Student: How does a nanobody grip a surface crowded with charges of both signs, with little nonpolar area between them? That is the problem at this site on a four helix bundle protein from the Microgenomates group.

Target: MYNLEKRLEKFFERIIKLCKKCPITPITKRIIPQLVASGGSVPANWAEATEAMSKKDFIKSTKICRKEAKESKVWLKGLKIAVNSSDPEFDLLIQEANELTYILTSILTKTDTK

Starting nanobody: EVQLVESGGGLVQPGGSLTLSCAASGFAVSINVMAWYRQAPGKKRELVAGILEDGTTLYMDSVKGRFTISRDNAKNSVYLQMNSLRAEDTAVYYCATVPLELIGGRRVLQTLWGQGTLVTVSS

Tutor: At the start, binder A35, Y37 and L47 cover target P88, D91 and L92, while binder D54 and K64 form salt bridges with target K10 and E99. Numbering is sequential along each chain, not by an antibody scheme. All structures and outcomes here are computed, not measured.

Student: Suppose I claim that L109Y, in CDR3, improves predicted binding. Do you agree?

Tutor: I agree, and it becomes the running best. Leucine has no steady partner, whereas tyrosine rests against target K21. Its broad ring probably suits the lysine's hydrocarbon stem.

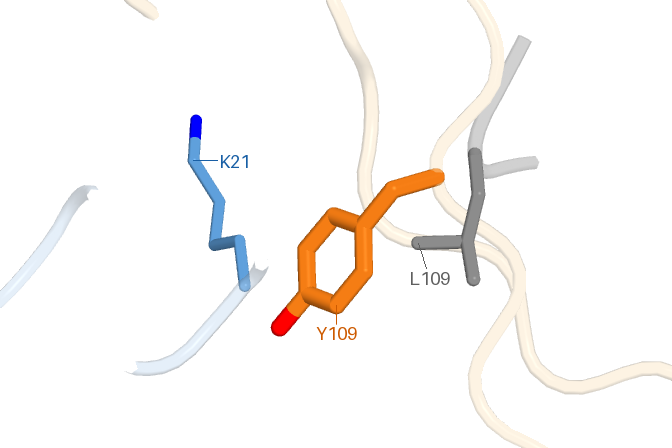
L109Y beside target K21, with the old side chain gray, the new one orange and the target blue. Only one of the repeated predictions is pictured each time, with dashes for its possible hydrogen bonds; the text goes by what most predictions agree on, which may be fewer bonds.

Student: What happens to binding with T56V+Y109V?

Tutor: It likely goes down, so the running best stays. The binder loses a hydrogen bond to target K10 and its packing against K21, although binder E53 gains a salt bridge to target K17. Valine lacks both a hydroxyl and tyrosine's reach, so either change could be responsible.

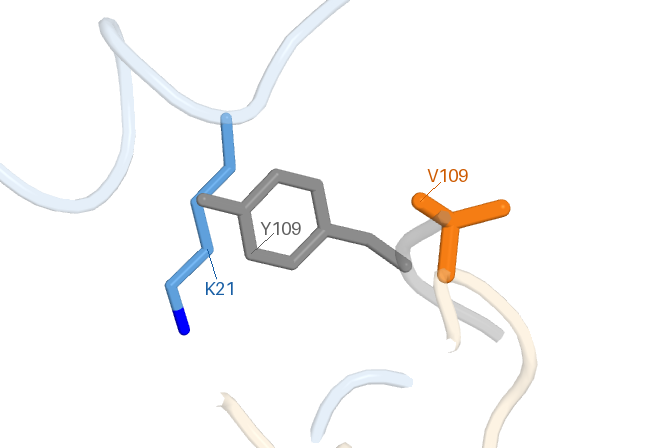
Y109V beside target K21.

Student: How does L58R, in CDR2, alter the interaction?

Tutor: Predicted binding is about the same, so leucine stays. Arginine trades packing against target L92, Q95 and E96 for a salt bridge to E96, but approaches the target's positive R7 and R14. Gains and costs may cancel.

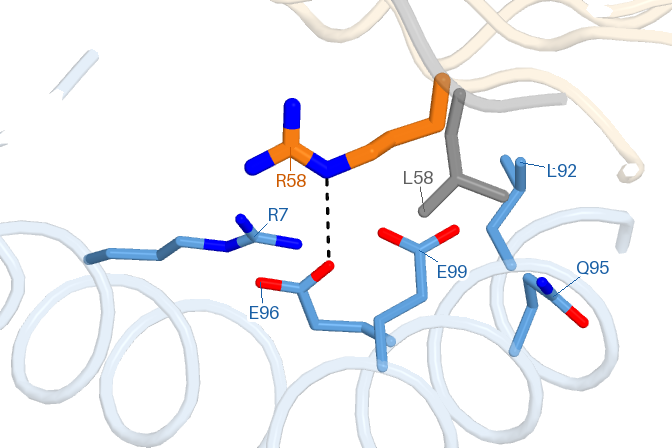
L58R among target R7, L92, Q95 and E96.

Student: Is L58Q+P99I+I103S expected to beat the running best?

Tutor: Yes, and all three changes carry forward. Glutamine still touches target L92 and hydrogen-bonds to its backbone and to target R14, while binder M60 leaves target Q95. Neither CDR3 position has a steady contact before or after, but they could affect loop shape, so the credit cannot be assigned.

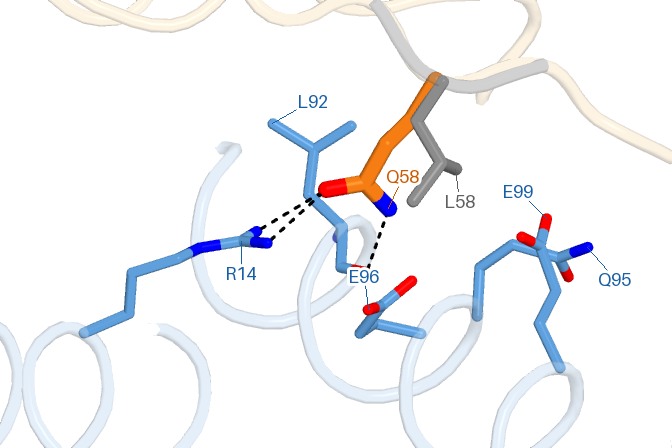
L58Q among target R14, L92, Q95 and E96.

Student: What does G50M do to binding?

Tutor: It likely falls sharply, and no reliable complex emerges. Binder G50, in CDR2, only grazes target L92, and there may be no room for a long side chain.

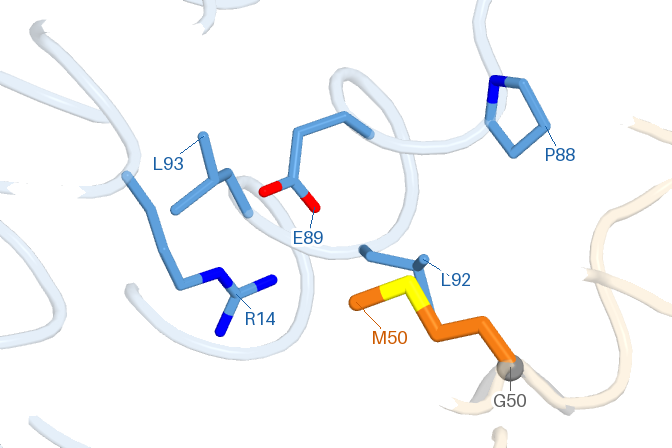
G50M overlaid on the earlier pose, near target R14, E89 and L92.

Student: How does A35Y, in CDR1, affect the interaction?

Tutor: It is predicted to be greatly diminished. Alanine sits against target P88, whereas the tyrosine candidate cannot be placed with confidence. The ring is probably too bulky.

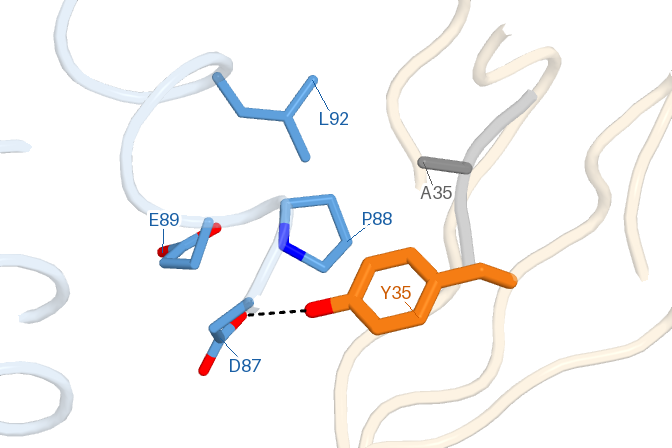
A35Y near target D87, P88, E89 and L92.

Student: Would you agree that T56I+Y109I improves modelled binding?

Tutor: No, it is far worse, with no dependable pose to inspect. The changes remove the hydroxyl that bonds to target K10 and the ring that meets K21. Branched hydrocarbons again seem a poor replacement for this pair.

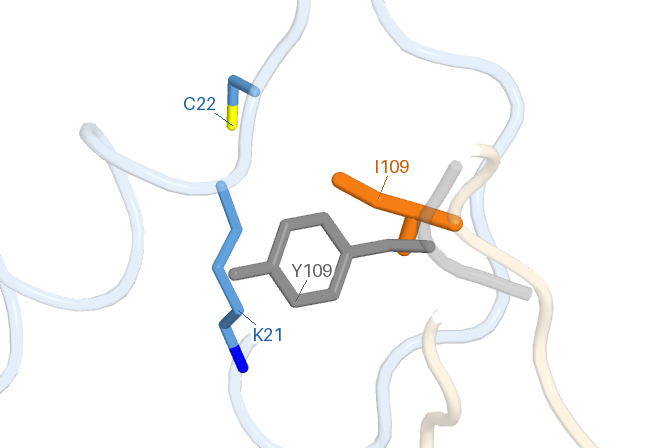
Y109I overlaid on the earlier pose, near target K21 and C22.

Student: What happens with Q58R?

Tutor: Binding likely goes up, making this the running best. Glutamine's hydrogen bonds give way to a salt bridge with target E96, despite the nearby target R7 and R14. Binder V33 and M60 also gain packing against target E89 and Q95. Arginine only ties with leucine in the earlier comparison, but both the residue replaced and CDR3 differ here.

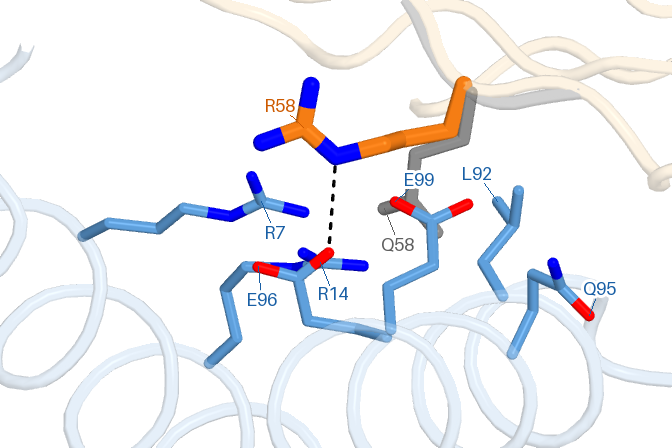
Q58R among target R7, R14, L92 and E96.

Student: How does T111Y, in CDR3, alter the interaction?

Tutor: It is diminished in the prediction. Threonine hydrogen-bonds to the backbone of target loop residues S86 and D87. Tyrosine lies along that loop and bonds to target S85 instead, which may not repay the lost backbone bonds.

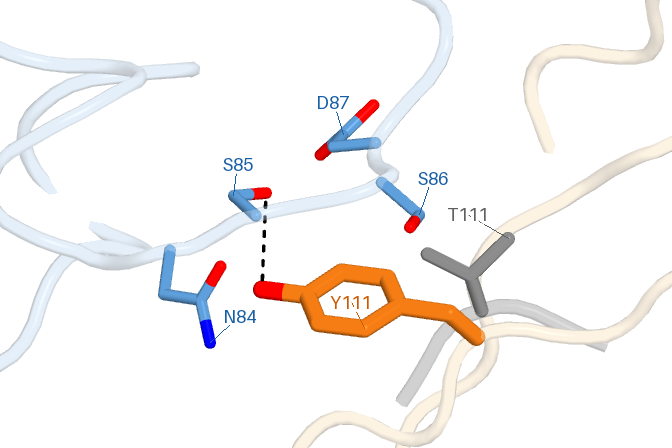
T111Y beside target S85, S86 and D87.

Student: Say I claim Y109R is a better predicted binder than the running best.

Tutor: I disagree; it comes out far worse. Arginine still lies against target K21, so the contacts do not readily explain the drop. A positive charge may be unwelcome beside lysine.

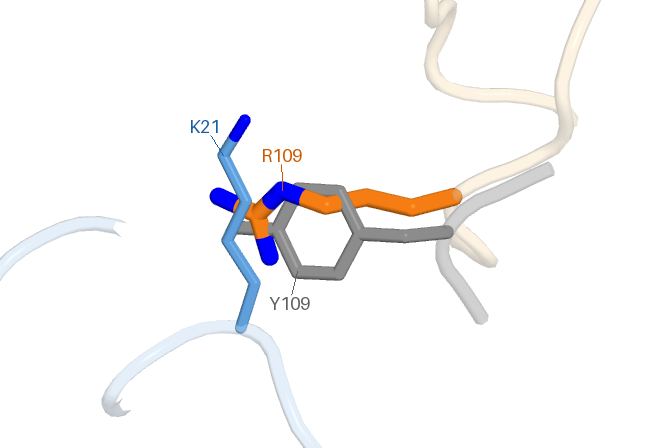
Y109R beside target K21.

Student: What becomes of binding with V98G+T111V?

Tutor: It likely goes down. Glycine only brushes target D87, where binder V98 sits snugly. Binder V111 still touches the target loop but loses threonine's bonds to its backbone. New contacts, including a hydrogen bond from binder Y109 to target D87, apparently fail to compensate.

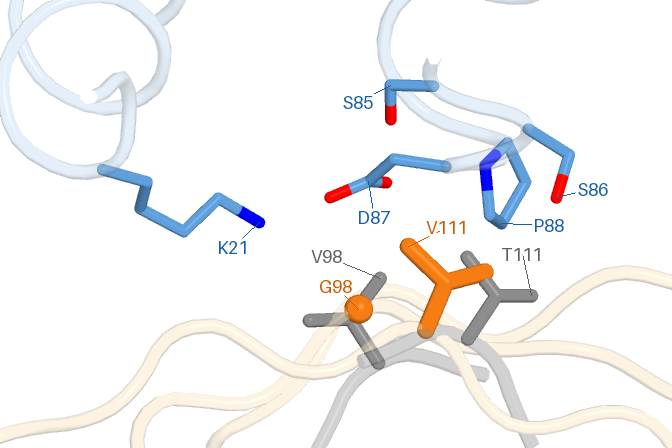
V98G+T111V near target K21, S86, D87 and P88.

Student: And how does V98G alone alter the interaction?

Tutor: It is predicted to be greatly diminished. Packing against target D87 fades, and binder D61 loses a hydrogen bond to target Q95. A side chain seems needed here, and T111V appears to soften its loss in the paired candidate.

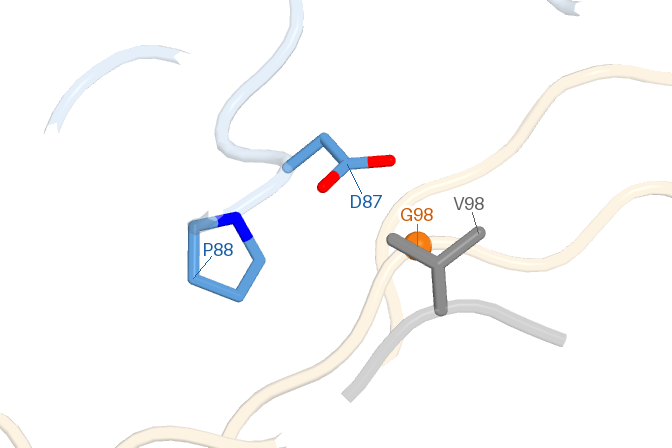
V98G beside target D87 and P88.

Student: Should we expect Y59W, in CDR2, to bind better?

Tutor: No, it is predicted to bind far worse. Either ring only skims target Q95 and E99, but with tryptophan, binder D61 loses its hydrogen bond to Q95 and binder K64 its salt bridge to E99. The larger ring may displace that framework stretch.

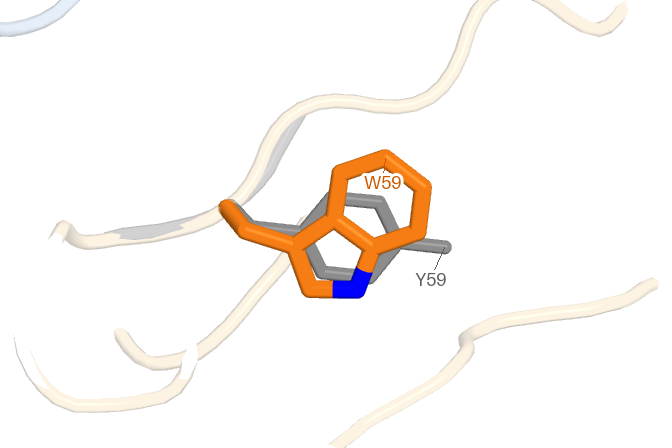
Y59W, with no target residue close enough to draw.

Student: What happens to binding with E53P+R58K+Y109R?

Tutor: It likely drops steeply, leaving no trustworthy pose. Binder E53 has no steady contact, but proline could distort CDR2, and lysine might reach target E96 less well. Y109R, beside target K21, is already damaging alone.

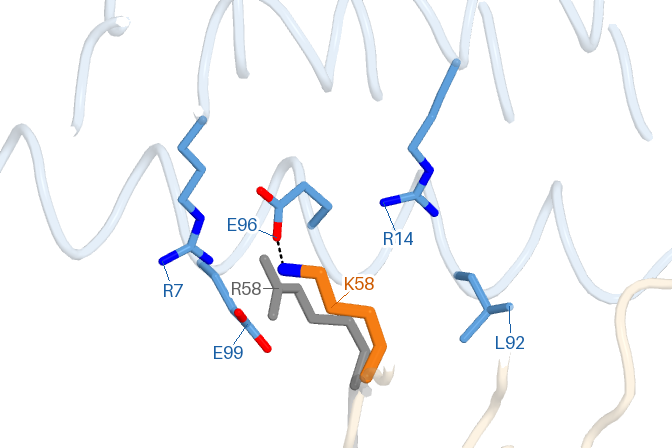
R58K among target R7, R14, L92 and E96.

Student: How does V98R+T111D alter the interaction?

Tutor: It is enhanced in the prediction, and both changes join the running best. Arginine keeps the packing against target D87 and adds hydrogen bonds to target S85 and the K21 backbone. Aspartate bonds to target S85 and the S86 backbone, giving up the bond to D87. Polar side chains seem to suit this loop, though neither change is tested alone.

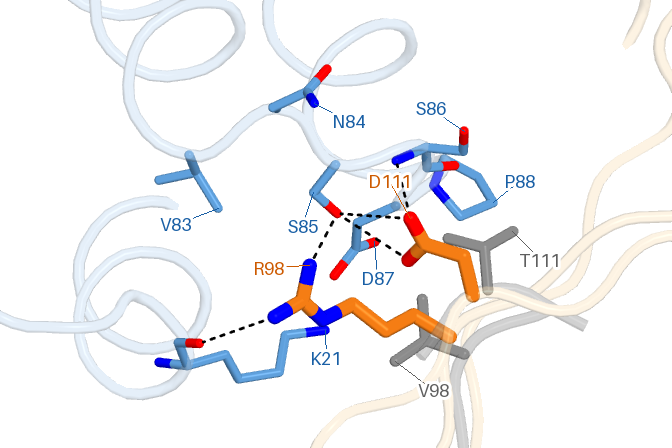
V98R+T111D near target K21, S85, S86 and D87.

Student: Agree or disagree: L52R+R58Y+R98K improves predicted binding?

Tutor: Disagree; it is far worse, and its placement is uncertain. Binder L52 rests against target R14, where arginine could be repelled. Tyrosine cannot keep the salt bridge to target E96, and lysine offers the target loop fewer hydrogen bonds than arginine. Any of these might contribute.

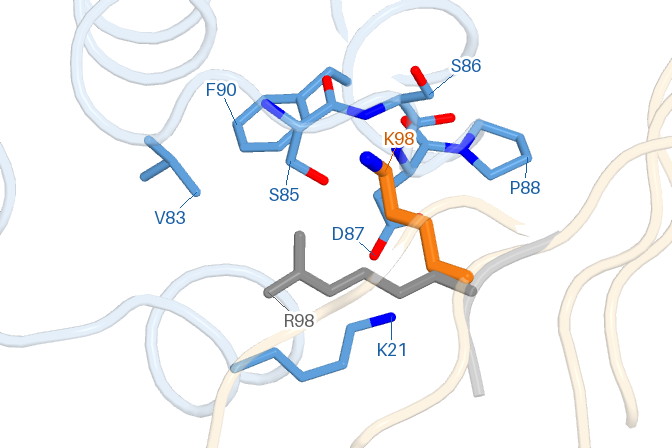
R98K overlaid on the earlier pose, near target K21, S85 and D87.

Student: What does A96L+R98Q+Y109Q do to binding?

Tutor: It likely falls a long way. Leucine presses against target S86 and P88, where alanine only grazes P88, and binder Y37 loses its contact with that proline, perhaps through crowding. Binder Q98 keeps target S85 and D87 but loses the bond to the K21 backbone, while binder Q109 meets K21 without a ring. Their effects cannot be separated.

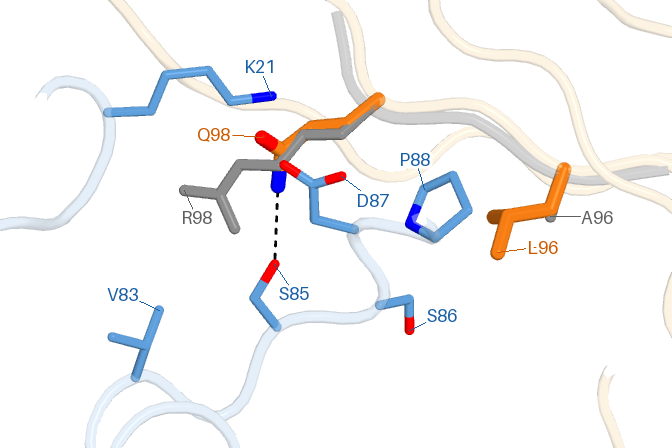
A96L+R98Q near target K21, S85, S86, D87 and P88.

Student: Which candidate ranks highest overall?

Tutor: The one carrying L58R+V98R+P99I+I103S+L109Y+T111D, which is predicted to bind far better than the start, with a confidently modelled interface.

Its sequence: EVQLVESGGGLVQPGGSLTLSCAASGFAVSINVMAWYRQAPGKKRELVAGILEDGTTRYMDSVKGRFTISRDNAKNSVYLQMNSLRAEDTAVYYCATRILELSGGRRVYQDLWGQGTLVTVSS

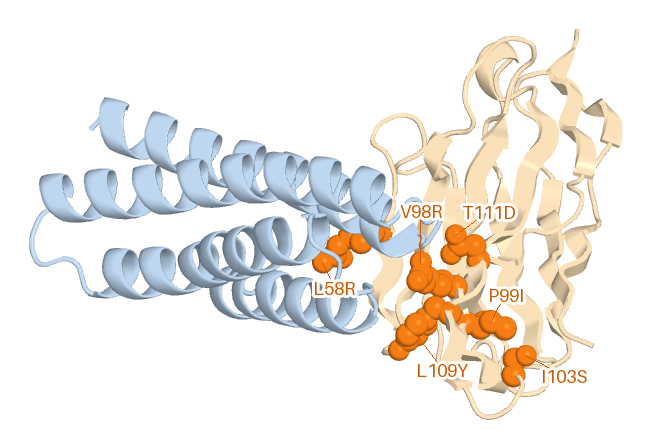
The final complex, with the target pale blue, the binder pale orange and side chains that differ from the start as orange spheres.

Student: So what does this target want from a binder?

Tutor: The predictions favor small residues at binder 35 and 50, with binder Y37 and L47 covering the patch around target P88 and L92. They favor tyrosine at binder 109 against target K21, and the hydrogen-bonding binder pair R98 and D111 along the target's S85 to D87 loop. Around these, binder D54 and T56 hold target K10, while binder R58 and K64 pair with target E96 and E99. In the binder, they disfavor added bulk at 35, 50 or 59, glycine at 98, arginine at 109, tyrosine at 111, and branched hydrocarbons at 56 and 109 together.